How does a small helical protein hold on to a sheet of strands where greasy side chains lie among charged ones? It must cover the former without stranding the latter away from water. That is the problem posed by our target, a nuclear transport factor 2 family protein from Pseudomonas thermotolerans.

The target sequence: MSPMQLISETLKRLGRLHALALEEFGAAFAADYRQCVDGVELDRAGFLRHLEALRAATRYLEVRILAAASEGGQVFTHHLVEVEKTDGHRARVEVLARFQVADGLIRRCDELTRLLAGSAADRDLGSRC

Our starting minibinder, 63 residues long: MSSREEFAEEKRKREIKAYEELFDAVFPTGAKELLERILEHFEEKLGNSPEFERLKRKFEALN

The two are predicted to dock like this:
């Protein structure tokens, strides 16, 4: 599986968060994985806890990839994340991301996010634990 | 200088650096749509800066 295919499939699986087996999903990430979202860094365990928190706080999540490029084990994406929170309010986050892939595993993700719709309390959705 | 002002300035500097790093990492791919989106996102979130102007000039030179 190419780095591009790996990242595309990973983002599609993330859009299915509410049916996702997180232990199995976590196998796509290196043991030393780091995720940095707007300057806030999580290790692999922290990232998976973040996904548990996101799943618990939402009724629905959708991911749409708008553009992507790749070079030398790096994948760059422009994608949207739309959520409906458990209280019925919605948020939409625009994401610009750089993924680093090695040995068939995701080793690092650097994200820059912009809240397109929602409230100020939603600005940390991408890093909340 | 207050701790809140120092924190805000450090956060802004980290974000600027992150936009620069992302742009420069994407630049060799020639993906103009991604580069343009990075610039738009950078300007909307952080406003103008010498760093933004440098990246804008670099983008314009592609054309």
């Amino acid at each position: 599986m190419s780095p591009m295919q790996l990242i595309s499939e990973t983002l599609k699986r993330l859009g299915r968060l509410h049916a996702l087996a997180l232990e199995e999903f976590g196998a796509a990430f290196a043991a030393d994985y780091r995720q940095c979202v707007d300057g806030v860094e999580l290790d692999r365990a922290g990232f998976l806890r973040h996904l548990e928190a996101l799943r618990a706080a939402t009724r629905y999540l959708e991911v749409r990839i708008l553009a992507a490029a790749s070079e030398g084990g790096q994948v760059f994406t422009h994608h949207l994340v739309e959520v409906e929170k458990t209280d019925g309010h919605r948020a939409r986050v625009e994401v610009l991301a750089r993924f680093q892939v090695a040995d068939g595993l995701i080793r690092r993700c650097d994200e820059l996010t912009r809240l397109l719709a929602g409230s100020a309390a939603d600005r940390d959705l991408g890093s909340r634990c | 200088m207050s701790s809140r002002e120092e924190f805000a300035e450090e956060k802004r500097k980290r974000e600027i650096k992150a936009y620069e790093e992302l742009f420069d990492a994407v630049f060799p791919t020639g993906a103009k749509e991604l580069l343009e989106r990075i610039l738009e996102h950078f300007e909307e979130k952080l406003g103008n800066s010498p760093e933004f102007e440098r990246l804008k000039r670099k983008f314009e030179a592609l054309n």

Every structure and binding outcome here is computed, not measured. Each mutant is made from, and compared with, the template, meaning the best design so far. Target residues are identified as such; all others are the binder's.

In the first helix, Glu15 sits near the target's like-charged Asp38 and Tyr19 rests on target Leu112; in the loop, Pro28 grazes target Glu71. Do lysine in place of Glu15, methionine in place of Tyr19 and lysine in place of Pro28 raise, lower or preserve binding?

Prediction: They lower it sharply. Met19 keeps the leucine contact, but neither lysine finds a firm partner. Losing the aromatic ring or the loop's proline may be the cost.

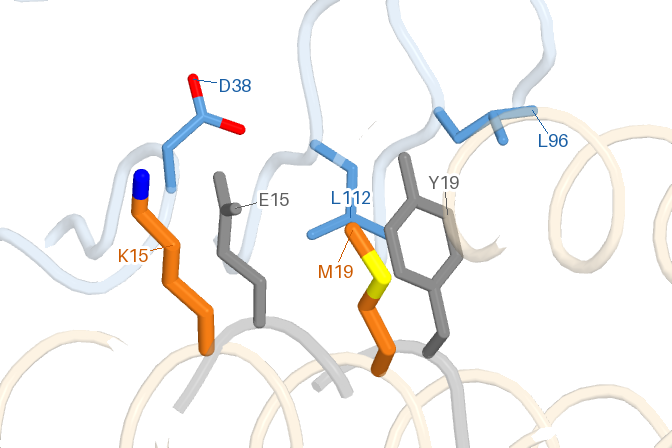
Methionine in place of Tyr19 and lysine in place of Glu15, with old side chains gray, new ones orange, and target Asp38, Leu96 and Leu112 blue. Each close-up shows one of several predicted models, with close polar atoms joined by dashes; the text goes by what most predictions agree on, which may be fewer bonds.

Further along that helix, Leu22 lies against target Leu96, and Ala25 against target Phe76 and Arg98. I wonder, what do aspartate in place of Leu22 and valine in place of Ala25 do to recognition?

Prediction: Recognition suffers badly, and no reliable complex emerges. Burying a carboxylate against leucine is a likely penalty, though valine may also crowd its neighbours.

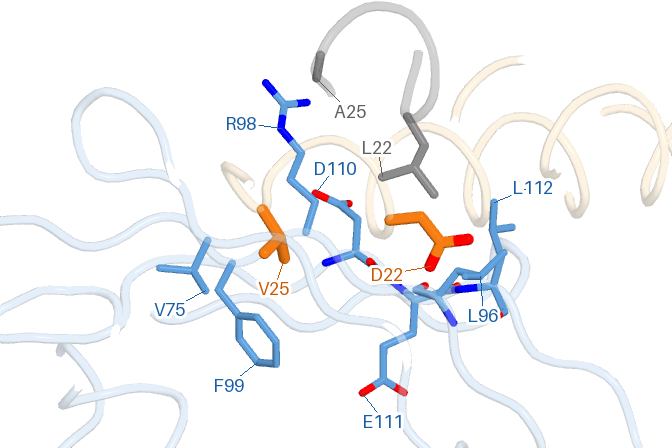
Aspartate in place of Leu22 and valine in place of Ala25, overlaid on the template's pose near target Leu96, Arg98 and Leu112.

Leu34, in the second helix, covers target Ala67 to Ala69 and His78. How would glutamate in place of Leu34, with methionine in place of Leu22 beside target Leu96, alter engagement?

Prediction: Engagement weakens greatly, leaving the placement uncertain. A charge probably suits the alanine patch poorly, but methionine may share the blame.

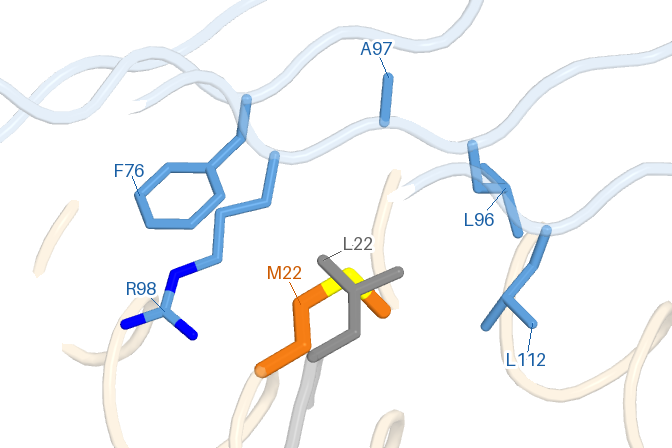
Methionine in place of Leu22, overlaid on the template's pose near target Phe76, Leu96 and Leu112.

His41, in the second helix, touches target Leu96 and hydrogen-bonds to the backbone of target Thr113 and Arg114. Does valine in place of His41 sacrifice binding strength?

Prediction: No, strength improves, and this becomes the template. The hydrogen bonds go, but valine still meets target Leu96 and Arg114, and Ile38 now reaches that leucine too. A compact nonpolar group seems to let the helix settle better.

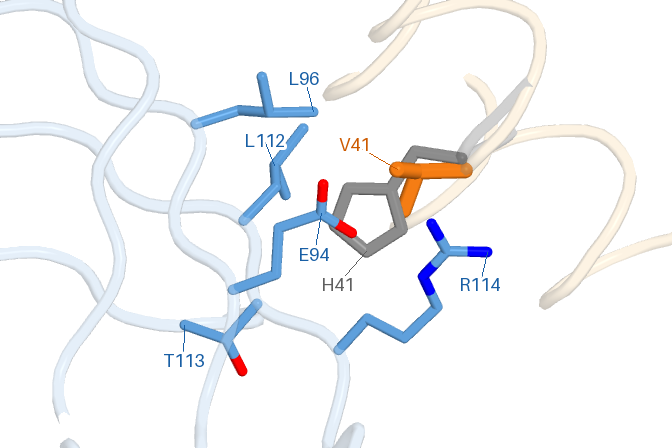
Valine in place of His41, beside target Leu96, Thr113 and Arg114.

Ala18, in the first helix, touches target Leu112, Leu34 the alanine patch and target Phe76, and Ile38 target Leu96. Do glutamate in place of Ala18, asparagine in place of Leu34 and phenylalanine in place of Ile38 raise, lower or preserve binding?

Prediction: They lower it steeply, with no trustworthy docking. Two polar groups and a bulky ring arrive on nonpolar surface, and any could be responsible.

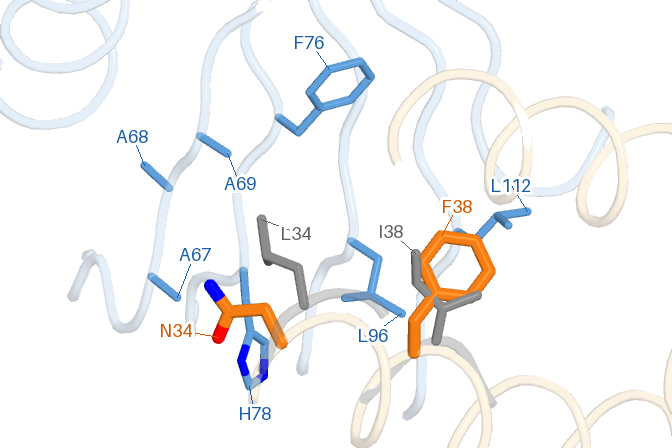
Asparagine in place of Leu34 and phenylalanine in place of Ile38, overlaid on the template's pose near target Ala69, Phe76 and Leu96.

Take Ala18 again, against target Leu112, and the loop's Ala31, which brushes target Ala69. What happens to recognition with glutamine in place of Ala18 and glycine in place of Ala31?

Prediction: It looks essentially the same, so the template stays. Glutamine keeps the leucine contact while glycine loses its faint one. Position 18 apparently has room for a flexible chain.

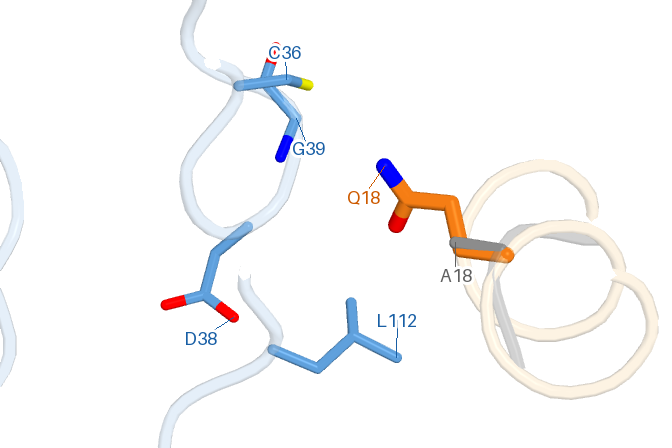
Glutamine in place of Ala18, near target Asp38 and Leu112.

Glu40, in the second helix, only just reaches target Arg114. How would aspartate in place of Glu40 affect engagement?

Prediction: It leaves engagement about unchanged and is not kept. The shorter acid makes equally marginal contact, suggesting a peripheral position.

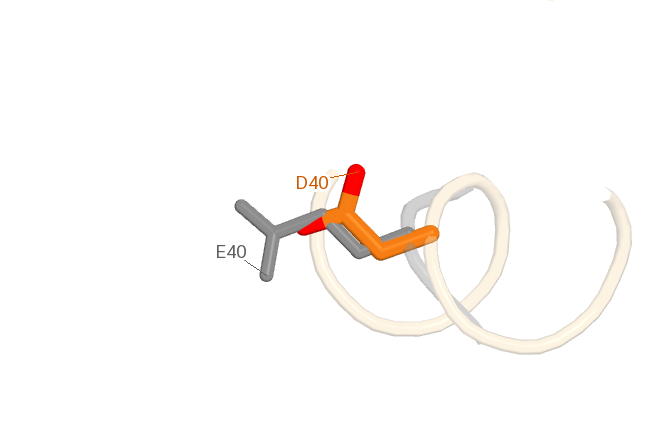
Aspartate in place of Glu40, with no target residue near enough to draw.

Return to Ala18, on target Leu112. Does threonine in place of Ala18 sacrifice strength?

Prediction: Yes, heavily. Threonine still touches the leucine, and Lys11 and Arg14 gain contacts around the target's Asp38 loop, but Leu34 loses target Ala68, Ala69 and Phe76. Unlike glutamine, threonine branches next to the backbone, which may strain or tilt the helix.

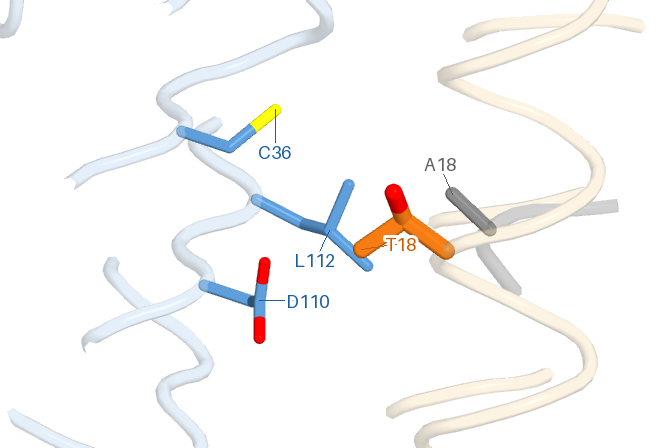
Threonine in place of Ala18, near target Cys36, Asp110 and Leu112.

Leu22 now contacts target Leu96, Arg98 and Leu112, while Ala25 and the loop's Val26 share target Phe76. Do tyrosine in place of Leu22, aspartate in place of Ala25 and isoleucine in place of Val26 raise, lower or preserve binding?

Prediction: They lower it greatly. Tyrosine hydrogen-bonds to the target backbone, aspartate forms a salt bridge with target Arg98, and isoleucine stays on target Phe76. Yet Thr29 and Leu34 lose contacts, so the added bulk may push the binder out of its seat.

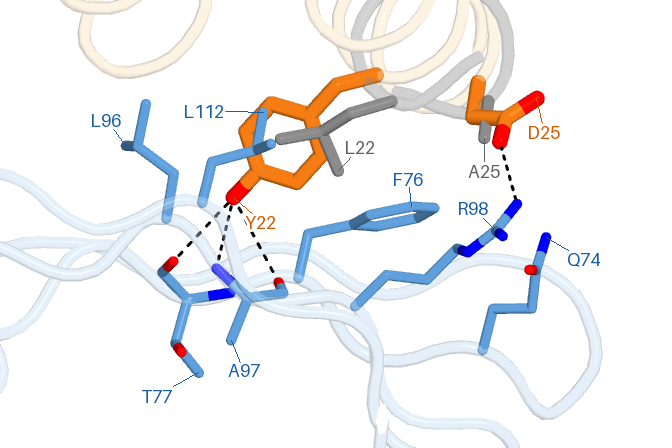
Tyrosine in place of Leu22 and aspartate in place of Ala25, near target Phe76, Ala97 and Arg98.

Glu21, in the first helix, has no lasting target partner; Glu44, in the second, leans on target Arg114. How do arginine in place of Glu21 and lysine in place of Glu44 affect recognition?

Prediction: Recognition improves, and both enter the template. Arg21 remains unpartnered, and Lys44 lies against the arginine despite their like charges. The contacts do not explain the gain.

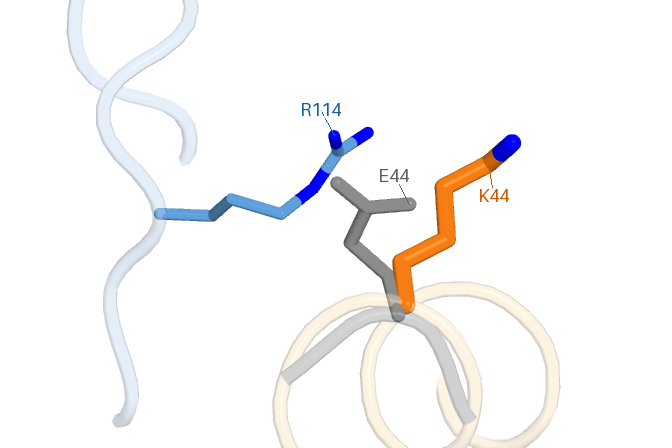
Lysine in place of Glu44, beside target Arg114.

Ala25 nestles against target Phe76 and Arg98, and Ala31 skims target Ala69. How would proline in place of Ala25 and glutamate in place of Ala31 alter engagement?

Prediction: It weakens severely. The binder shifts, Pro25 loses hold, Glu31 makes only glancing contact, and Ala18 and Tyr19 leave target Leu112. Proline plausibly distorts the helix's end.

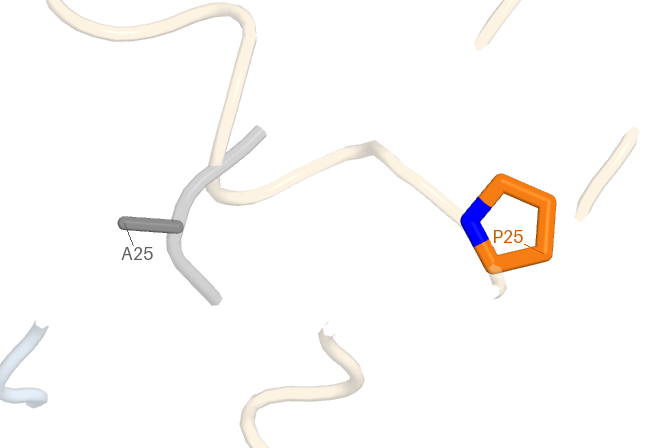
Proline in place of Ala25, with the old binder overlaid on the new pose and no target residue near enough to draw.

Arg37, in the second helix, rests on target His78 and forms a salt bridge with target Glu94; Ala18 meets target Leu112. Do methionine in place of Arg37 and leucine in place of Ala18 sacrifice strength?

Prediction: Yes, a great deal, and no dependable arrangement appears. Methionine cannot make the salt bridge, although leucine's bulk could also matter.

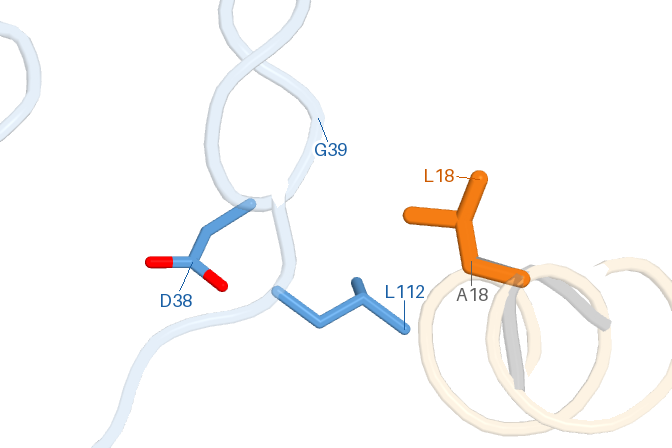
Leucine in place of Ala18, overlaid on the template's pose near target Asp38, Gly39 and Leu112.

The loop's Phe27 and Gly30 make no persistent contact, while Leu34 spans the alanine patch and target Phe76 and His78. Do proline in place of Phe27, lysine in place of Gly30 and isoleucine in place of Leu34 raise, lower or preserve binding?

Prediction: They raise it, and all three join the template. Proline meets target Glu71 and Phe76, lysine hydrogen-bonds to the backbone of target Ser70, and isoleucine lies on target Phe76 and Thr77. Thr29 and Ala18 lose contacts, but the reshaped loop seems to fit better overall.

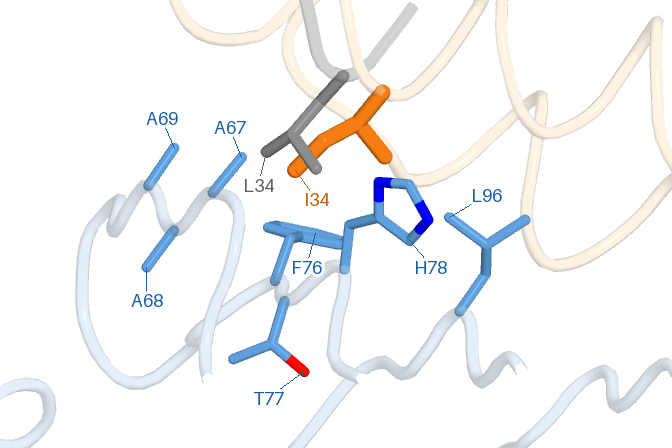
Isoleucine in place of Leu34, near target Ala69, Phe76 and Thr77.

Lys44 lies alongside target Arg114, positive beside positive. I wonder, what does proline in place of Lys44 do to recognition?

Prediction: Recognition suffers greatly. The like charge is gone, but proline hardly reaches the arginine and, lacking a backbone NH, probably disrupts the second helix.

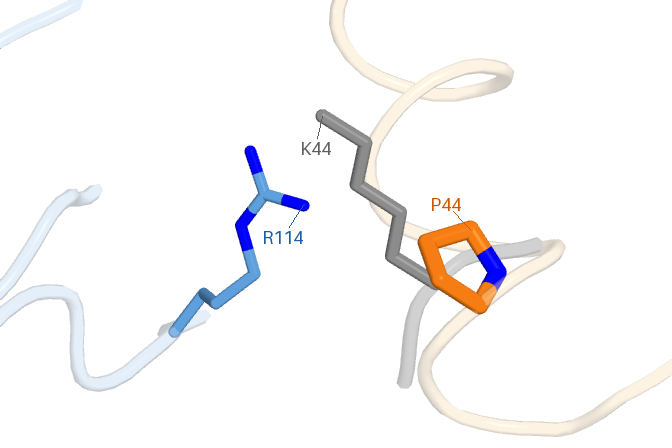
Proline in place of Lys44, beside target Arg114.

Pro27 sits against target Glu71 and Phe76. How would asparagine in place of Pro27 affect engagement?

Prediction: It weakens engagement. Asparagine hydrogen-bonds to the glutamate but gives up the phenylalanine, suggesting that proline's nonpolar ring, or its rigidity, is worth more.

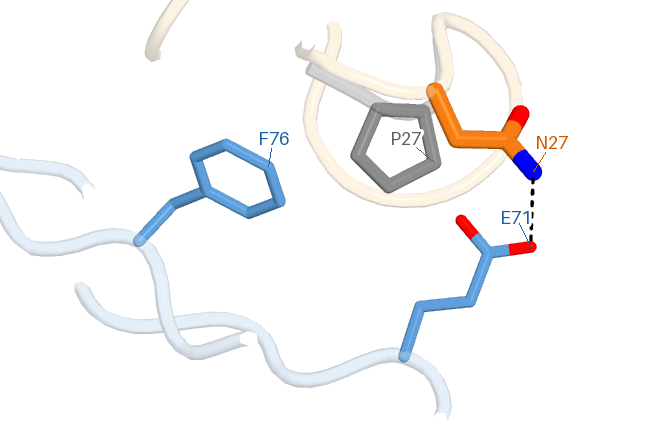
Asparagine in place of Pro27, beside target Glu71 and Phe76.

Ala25 touches target Phe76 and Arg98, and Arg37 pairs with target Glu94. Do leucine in place of Ala25 and glutamate in place of Arg37 sacrifice strength?

Prediction: Yes, drastically, and no convincing complex forms. Acid would now face acid, and leucine may overfill the alanine's space.

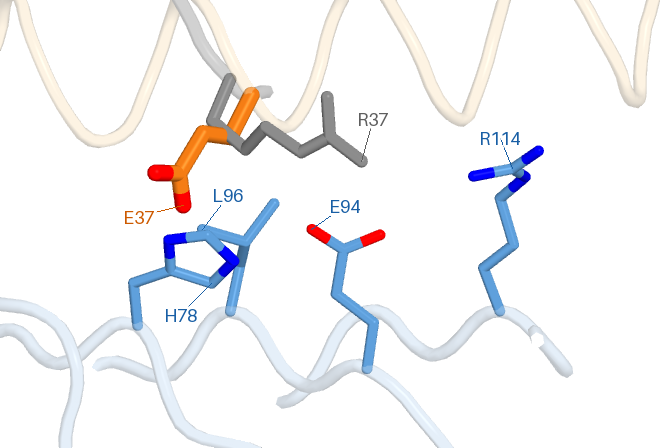
Glutamate in place of Arg37, overlaid on the template's pose near target His78, Glu94 and Arg114.

Leu22 is now surrounded by target Phe76, Leu96, Ala97, Arg98 and Leu112. Does tyrosine in place of Leu22, alone, raise, lower or preserve binding?

Prediction: It lowers it sharply. Tyrosine keeps these neighbours and hydrogen-bonds to the backbone of target Ala97, but Ile34 slips off target Thr77 and Ile38 off target Leu112. The ring is probably too large.

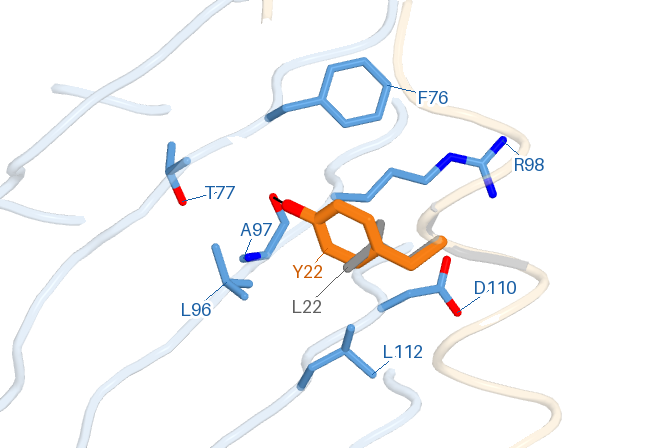
Tyrosine in place of Leu22, among target Phe76, Leu96, Ala97, Arg98 and Leu112.

Consider Lys44 again, against target Arg114. What does glutamate in place of Lys44 do to recognition?

Prediction: It looks essentially the same, despite a salt bridge with the arginine, and the template stays. Charge here seems unimportant, hinting that the earlier gain owed more to Arg21.

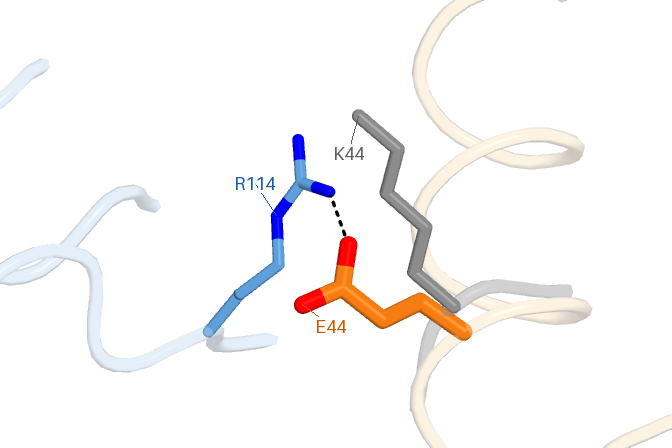
Glutamate in place of Lys44, beside target Arg114.

The best design therefore carries Arg21, Pro27, Lys30, Ile34, Val41 and Lys44. It is predicted to bind far better than the start, with a confidently modelled interface.

Its sequence: MSSREEFAEEKRKREIKAYERLFDAVPPTKAKEILERILEVFEKKLGNSPEFERLKRKFEALN

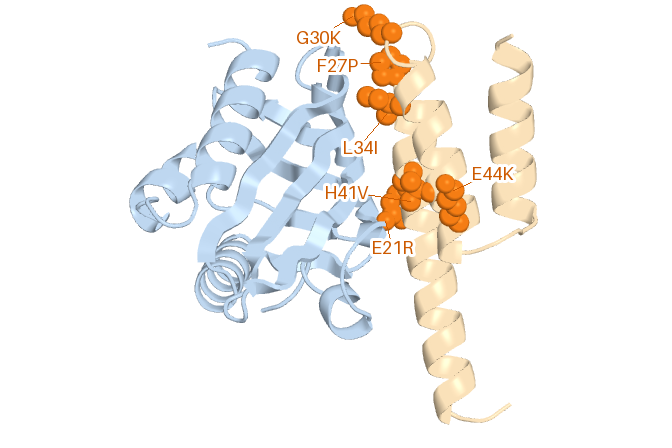
The final complex, with the target pale blue, the binder pale orange, and side chains that differ from the start as orange spheres.

So what does this target want? The predictions favor closely fitted nonpolar side chains over target Phe76, Leu96 and Leu112: leucine at 22, alanine at 25, valine at 26 and 41, proline at 27, and isoleucine at 34 and 38, with Tyr19 alongside. Around them, they favor keeping Arg37 opposite target Glu94, Lys30 by the backbone of target Ser70, and Lys45 paired with target Asp38, though none of these is tested alone. Position 40 accepts either acid, and 44 either charge.

They disfavor tyrosine at 22, threonine at 18 and proline at 44, and, less certainly because other changes came along, charge at 22 or 34 and anything larger than alanine at 25. In these models, an extra hydrogen bond or salt bridge does not repay a loss of nonpolar fit.